Mutating a minibinder against proteasome lid subunit RPN8/RPN11

The target is proteasome lid subunit RPN8/RPN11 from Sphingomonadaceae.

Target sequence: MSVTISRAARKRILAEAAQSPNEEVCGLLFGGESRIVSVLPTINIADNPANSFEIDPAALFAAIRNQRGGGERIVGHYHSHPEGPARPSVRDTEMALDTGRLWLIVTAGEMSLWRAGAPGQLEPVELALASPPSNRQ

Starting binder sequence: MTREEAERYAEEKADRIFENPDDEEEALRVIEEILEKFGDYPAGIRIFRKVLIRKAKEKGLVFLLNHLGWQVIKRDQ

A model of the two together, with the target as the first chain:
Amino acid sequence: MSVTISRAARKRILAEAAQSPNEEVCGLLFGGESRIVSVLPTINIADNPANSFEIDPAALFAAIRNQRGGGERIVGHYHSHPEGPARPSVRDTEMALDTGRLWLIVTAGEMSLWRAGAPGQLEPVELALASPPSNRQ
Amino acid sequence: MTREEAERYAEEKADRIFENPDDEEEALRVIEEILEKFGDYPAGIRIFRKVLIRKAKEKGLVFLLNHLGWQVIKRDQ
Repeated sequence: MSVTISRAARKRILAEAAQSPNEEVCGLLFGGESRIVSVLPTINIADNPANSFEIDPAALFAAIRNQRGGGERIVGHYHSHPEGPARPSVRDTEMALDTGRLWLIVTAGEMSLWRAGAPGQLEPVELALASPPSNRQ
Repeated sequence: MTREEAERYAEEKADRIFENPDDEEEALRVIEEILEKFGDYPAGIRIFRKVLIRKAKEKGLVFLLNHLGWQVIKRDQ
């Protein structure tokens, strides 16, 4: 089963990762179970952002409140590995405790998608580009 | 505001969360108060997060944030 990502979301995430060669970037993913439609970049508040990430709780709390009010659905997060690889670290896997969440892991020019399964397990998911919208009158 | 003032405020608000960890609406109210108090003071939000993690650890719990609010999960290993 594959998940699509919008061209705009993919482009934004790759650009942010490329512009941060020494520190991890991170942010939120919005969409549905099989779709990443938009993203919200967040400040990485980790104590050591060169090799870890932590999503700014102000942004997370605001996104949760917005979803409860009928806004965009949070489906997961992304973060970068500036030195690679675009795969989960041991720590990423250990922190995958919220079953069903998407984990999008990015390097400069590459990304891979994972879904949290049983606690502490990340399963690879095929990531595809969304089709461009049709032109309509 | 001073760091000491932010720490005291954060401690008080975190205590409310751990009084009833299963009360998602109370946790969201606390979060709104934190966002209002520290909206222009990102270091204050970091302080609050660190206080949450420390208090969970003191109680033998793991603190998690998710789309339903947050969960406090005891780790006995």

All structures and binding effects here are model predictions, and experiments might show something different.

What does Leu35Val + Arg49Thr do to the starting binder?

Result: The mutant comes out behind in the prediction, so the starting design remains the template, the best design so far and the base for the next mutant. In the template, binder Leu35 in helix 2 rests on target Ala58 and Phe61, while Arg49 in helix 3 lies against target Pro57 and forms a salt bridge with Glu54. The mutant cannot be placed reliably on the target, perhaps because both shorter side chains fall short of their partners.

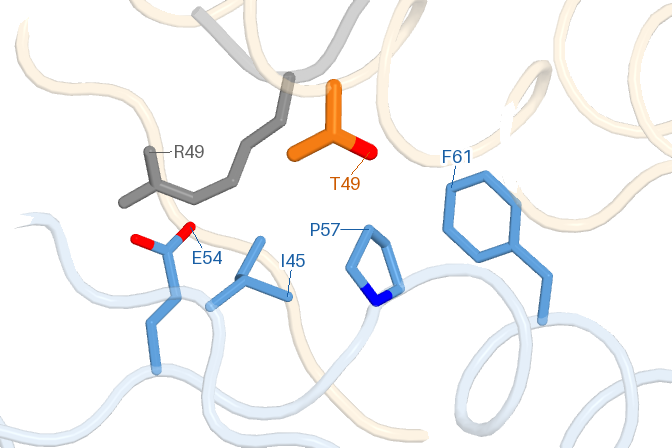
Arg49Thr near target Ile45, Glu54, Pro57 and Phe61, with the old side chain in gray, the new one in orange and target residues in blue. Throughout, dashed lines are the polar contacts of just the one model drawn; only those that persist from model to model count as bonds in the text.

How does Glu32Gln + Arg46Phe fare?

Result: It is strongly disfavored by the calculation. Binder Glu32 in helix 2 pairs with target Arg65, and binder Arg46 in helix 3 hydrogen-bonds to the backbone of target Ile45. Glutamine lacks the charge for the first interaction, and a phenylalanine side chain cannot donate the second. Either loss could explain why no dependable binding mode emerges.

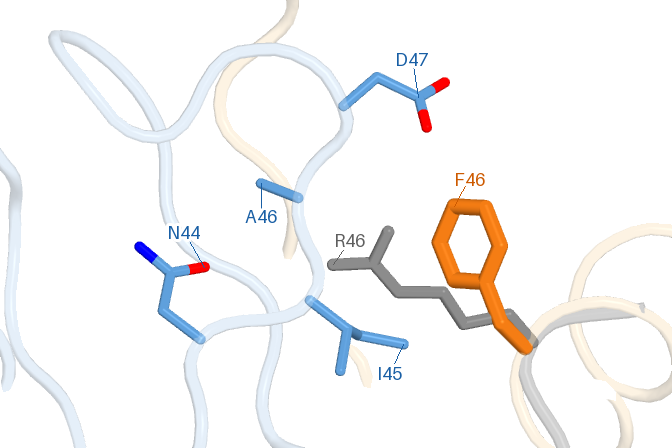
Arg46Phe, overlaid on the template's pose, with target Asn44, Ile45, Ala46 and Asp47.

What happens with Leu35Glu + Phe48Val?

Result: This pair is predicted to impair binding severely. Binder Leu35 covers part of target Phe61, which binder Phe48 in helix 3 only grazes. The mutant's placement is uncertain, but a carboxylate at position 35 would probably have to shed water to sit on this nonpolar patch, with little in return.

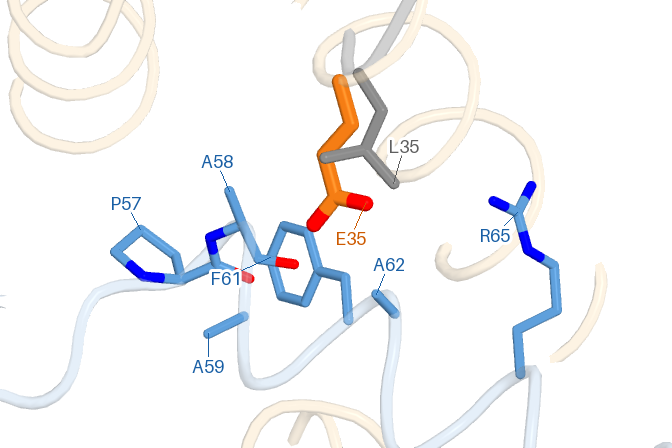
Leu35Glu, overlaid on the template's pose, with target residues including Ala58, Phe61 and Arg65.

What about Ile31Tyr + Leu35Phe?

Result: The predicted effect is negative. Binder Ile31 and Leu35 sit a turn apart on helix 2, both against target Phe61. With aromatic rings in their place, the binder finds no convincing position, possibly because the rings crowd a spot that aliphatic side chains already fill.

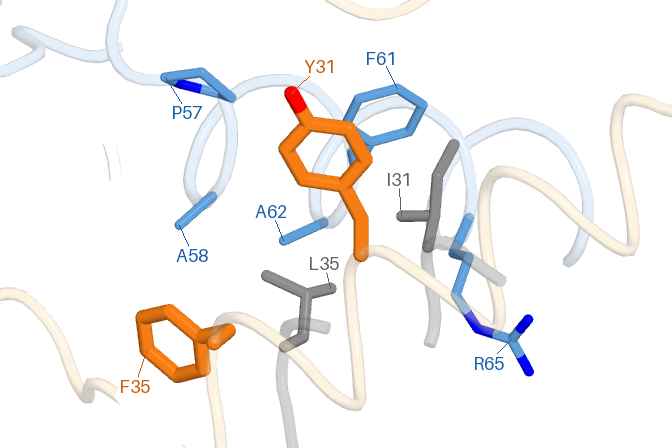
Ile31Tyr + Leu35Phe with target Pro57, Ala58, Phe61, Ala62 and Arg65.

How does Glu25Trp + Arg46Val compare?

Result: It is predicted to destabilize the complex. The new side chains cannot reproduce the salt bridge from binder Glu25 in helix 2 to target Arg68, or the hydrogen bond from binder Arg46 to target Ile45. These polar links may help orient the binder, though the mutant's structure is too uncertain to show what replaces them.

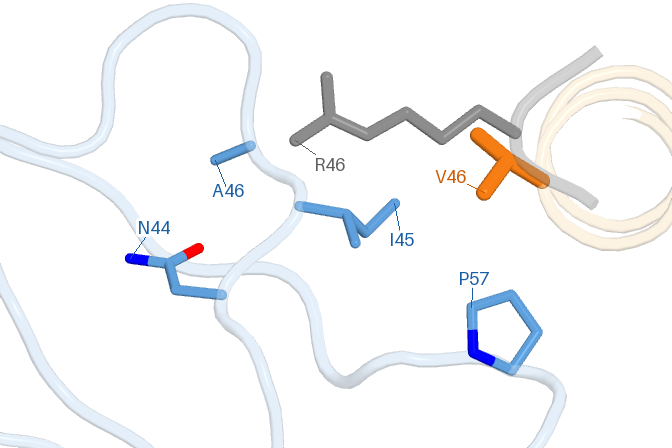
Arg46Val with target Asn44, Ile45, Ala46 and Pro57.

What does Arg49Tyr + Ile73Val do?

Result: The mutant is strongly favored by the calculation and becomes the template. Binder Tyr49 gives up arginine's salt bridge with target Glu54 but stays against Pro57. Loop position 73 has no consistent target contact before or after. The binder shifts, bringing its Arg46 onto target Pro57, its Asn66 onto target Asp98 and its His67 into a backbone hydrogen bond with target Gln67. Aromatic rings often sit well on proline, so tyrosine is a plausible contributor, but neither mutation is tested alone.

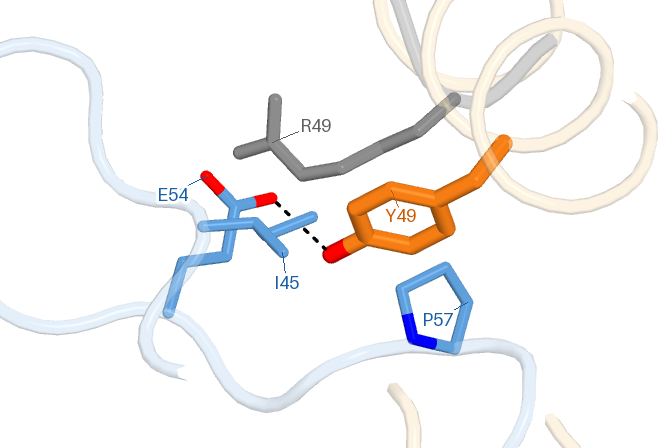
Arg49Tyr with target Ile45, Glu54 and Pro57.

What follows from Ile45Asp + His67Arg?

Result: It comes out behind the new template in the prediction. Binder Ile45 in helix 3 spans target Pro57, Ala58 and Phe61, whereas aspartate keeps only Phe61 and pairs with target Arg65. In helix 4, binder His67 has its bond to target Gln67 and touches Ile74 and Arg101, while arginine merely brushes target Leu97 and Asp98. The binder sits differently, and the new salt bridge apparently does not repay the lost packing.

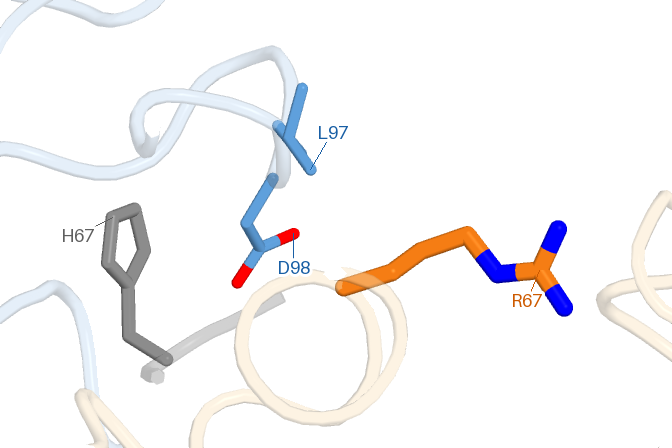
His67Arg with target Leu97 and Asp98, the old binder overlaid on the new pose.

How does Ile45Leu + Trp70Phe perform?

Result: It is predicted to destabilize the complex greatly. Leucine at binder position 45 keeps target Ala58 and Phe61 but loses Pro57. In the binder's loop, Phe70 settles on target Leu60, Phe61 and Ile64, where tryptophan has no lasting contact. The binder also shifts, separating its Glu25, Leu64 and Leu65 from target Arg68, Leu97 and Leu60, respectively. A local gain seems to be outweighed by losses elsewhere.

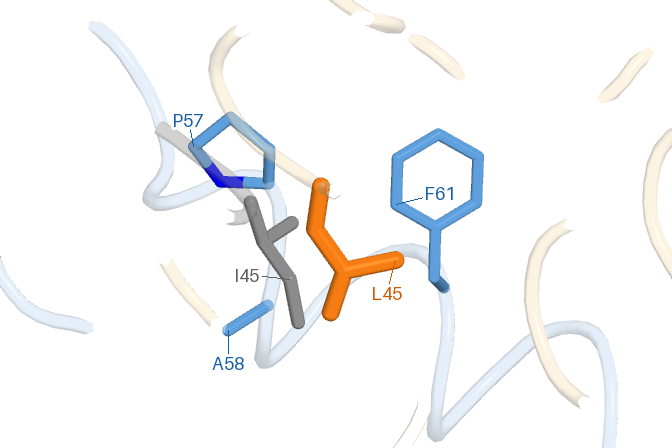
Ile45Leu with target Pro57, Ala58 and Phe61.

What is the effect of Leu65Gln + Asn66His?

Result: Predicted binding is essentially unchanged, and the template stays. In helix 4, binder Gln65 retains leucine's contact with target Leu60, loses Phe61 and adds a backbone hydrogen bond with target Arg101. Binder His66 meets target Asp98 as asparagine does, while the bond from binder His67 to target Gln67 disappears. The trades appear to cancel.

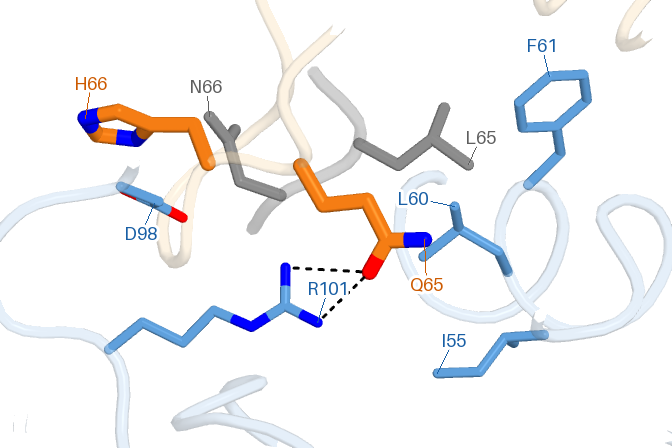
Leu65Gln + Asn66His with target Ile55, Leu60, Phe61, Asp98 and Arg101.

What about Ile31Leu + Pro42Leu?

Result: The predicted effect is strongly negative. Binder Ile31 leans on target Phe61, while Pro42 in helix 3 only skims target Ala58. The mutant has no reliable placement, and these contacts hardly explain so large a drop. The shape of isoleucine may matter, or proline may help set the binder's local backbone.

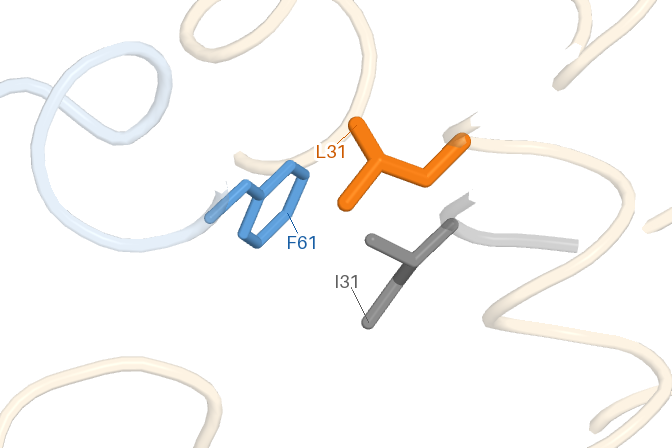
Ile31Leu, overlaid on the template's pose, with target Phe61.

How does Leu35Lys + Leu64Val fare?

Result: It falls far behind in the prediction. Binder Leu35 lies against target Phe61 and Arg65 in this template, and Leu64 in helix 4 against target Leu97. The new contacts cannot be assigned, but lysine would bring a positive charge beside an arginine, and valine would have less reach than leucine.

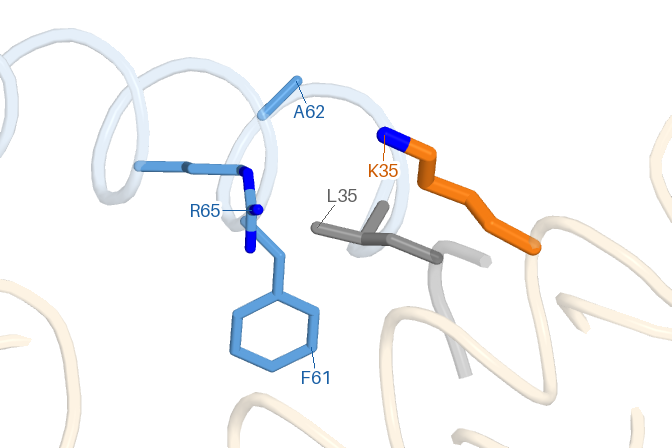
Leu35Lys with target Phe61, Ala62 and Arg65.

What happens with Glu32Pro + Tyr49Ile?

Result: The calculation strongly disfavors it. Proline removes the charge that pairs binder Glu32 with target Arg65 and probably distorts helix 2, since it cannot donate a backbone hydrogen bond. Isoleucine takes away the ring that binder Tyr49 lays on target Pro57. No trustworthy complex emerges to separate these effects.

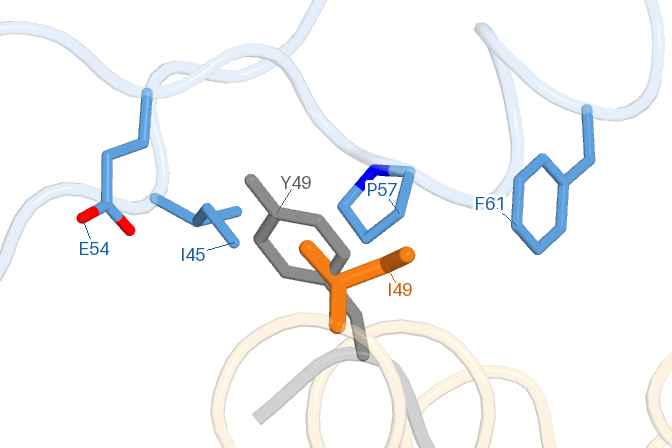
Tyr49Ile with target Ile45, Glu54, Pro57 and Phe61.

And what of Tyr49Ile + Leu65Gly?

Result: This mutant is also predicted to impair binding severely. Besides losing the ring on target Pro57, it strips binder position 65 of the side chain that meets target Leu60 and Phe61, and its placement is unresolved. Isoleucine looks a poor fit at 49, although both of its appearances come with a mutation that could disturb a helix.

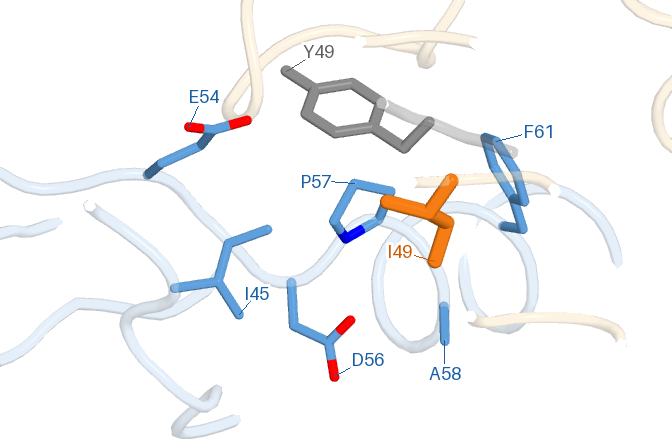
Tyr49Ile with target residues including Glu54, Asp56, Pro57 and Ala58.

What does Tyr49Arg + His67Tyr do?

Result: The predicted effect is negative. Binder Arg49 recovers its salt bridge with target Glu54 and still touches Pro57. As the binder shifts, its Tyr67 exchanges histidine's partners for target Phe53, His77, Met95 and Trp103, and its Leu68 reaches target Arg101. Losing despite these additions fits a preference for tyrosine at 49, though the mutation at 67 could carry its own cost.

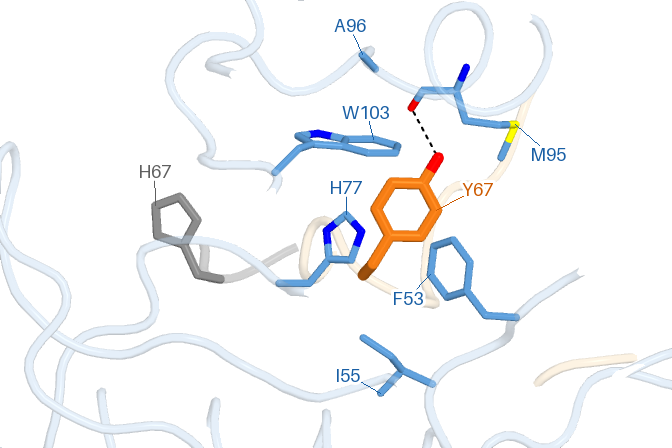
His67Tyr with target residues including Phe53, His77, Met95 and Trp103, the old binder overlaid on the new pose.

How does Leu64Met + His67Ile compare?

Result: It comes out about level in the prediction and is not carried forward. Binder Met64 only grazes target Met95 and Leu97, where leucine rests on Leu97. Binder Ile67 keeps target Ile74 but drops Gln67 and Arg101. The lost contacts may contribute little in this template.

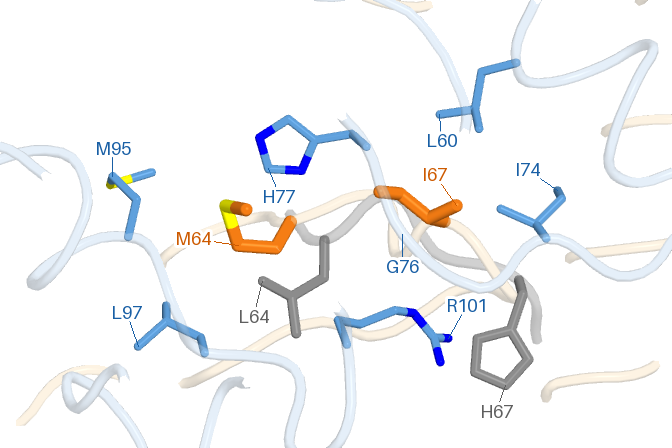
Leu64Met + His67Ile with target residues including Ile74, Met95, Leu97 and Arg101.

What follows from Lys50Arg + Asn66Ala?

Result: The pair is predicted to improve binding, and both mutations enter the template. Binder Lys50 in helix 3 just reaches target Asp47 and Asn66 sits against target Asp98, yet neither replacement holds a consistent contact. The bond from binder His67 to target Gln67 also goes. The contacts do not explain the gain, though alanine's preference for helices might steady helix 4.

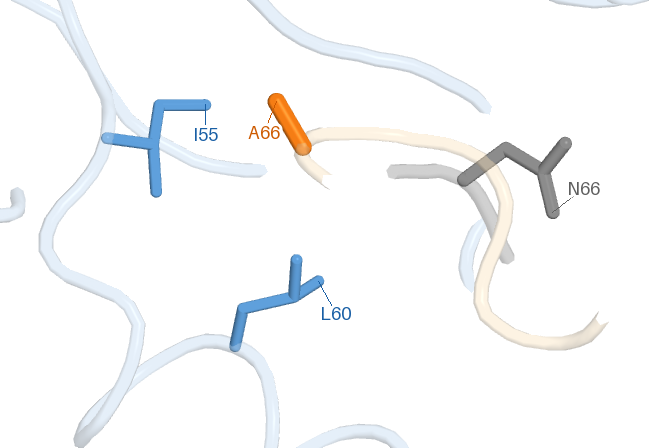
Asn66Ala with target Ile55 and Leu60, the old binder overlaid on the new pose.

What is the effect of Trp70Ile + Gln71Asn?

Result: It is predicted to stabilize the complex greatly and becomes the template. Two binder loop positions that lacked steady partners now have them, with Ile70 on target Phe61 and Asn71 on target Met95 and Trp103. The binder shifts, so its Phe63 and Ala66 take over from Leu64 on target Leu97, and its Leu65 leaves target Phe61. Binder Glu32 switches its salt bridge from target Arg65 to Arg68. The smaller side chains may let the loop settle against the target, but their separate contributions are unknown.

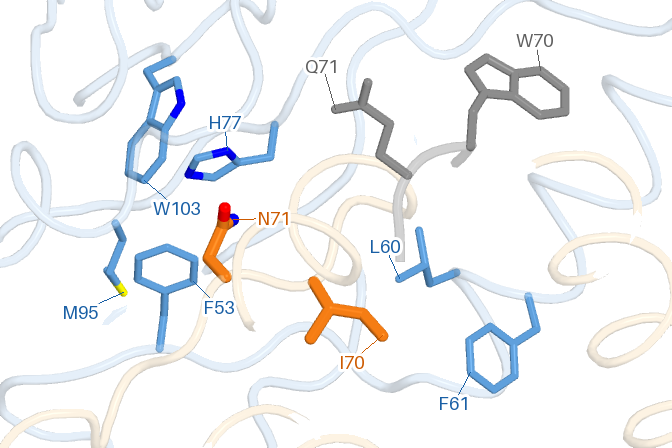
Trp70Ile + Gln71Asn with target residues including Phe61, Met95 and Trp103, the old binder overlaid on the new pose.

How does Leu35Pro + Gly69Gln perform?

Result: It is heavily disfavored by the calculation. Proline replaces the binder leucine that contacts target Phe61 and Arg65, and probably kinks helix 2. Binder Gly69 passes lightly by target Leu60 and Arg101, where glutamine might crowd the loop. Without a credible bound structure, both explanations remain tentative.

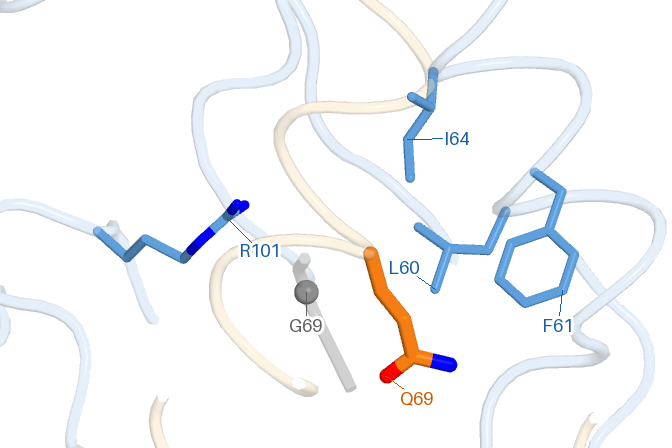
Gly69Gln, overlaid on the template's pose, with target Leu60, Phe61, Ile64 and Arg101.

The best design overall carries Arg49Tyr + Lys50Arg + Asn66Ala + Trp70Ile + Gln71Asn + Ile73Val. It comes out far ahead of the start in the prediction, with a confidently modelled interface.

Final binder sequence: MTREEAERYAEEKADRIFENPDDEEEALRVIEEILEKFGDYPAGIRIFYRVLIRKAKEKGLVFLLAHLGINVVKRDQ

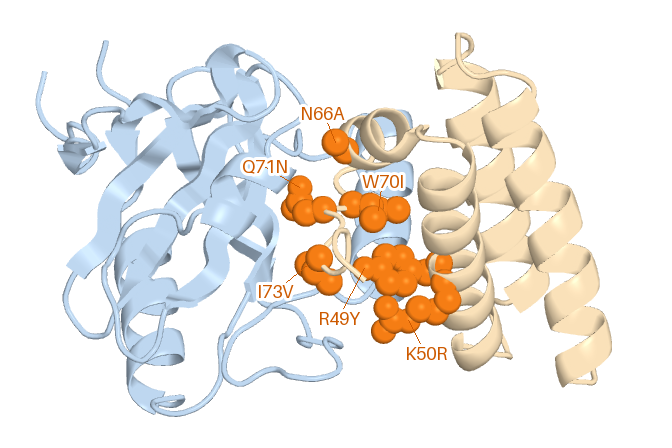
The whole final complex, with the target in pale blue, the binder in pale orange and the side chains that differ from the start as orange spheres.

The predictions favor a binder that surrounds target Phe61 with nonpolar side chains, here Ile31, Leu35, Ile45, Phe48 and Ile70, and lays Tyr49 against target Pro57 and Ile45. A second patch extends the interface, with binder Phe63 and Ala66 on target Leu97, a compact Asn71 on target Met95 and Trp103, and Val73 on target Met95.

Around this packing, the favored design matches charges. Binder Glu25 and Glu32 pair with target Arg68, and in the final model binder Arg46 and Arg50 pair with target Asp56 and Glu54, respectively. Binder His67 adds hydrogen bonds with target Asp98 and Arg101, although positions 64 to 67 tolerate some changes in an earlier template.

The calculations argue against replacing binder Leu35, especially with a charged residue, and against altering Ile31 or Ile45, even to leucine. They also disfavor mutants that remove Tyr49, neutralize Glu25, Glu32 or Arg46, or put proline or glycine into the contacting helices. Since every mutation comes with a partner, these lessons about single positions remain inferences.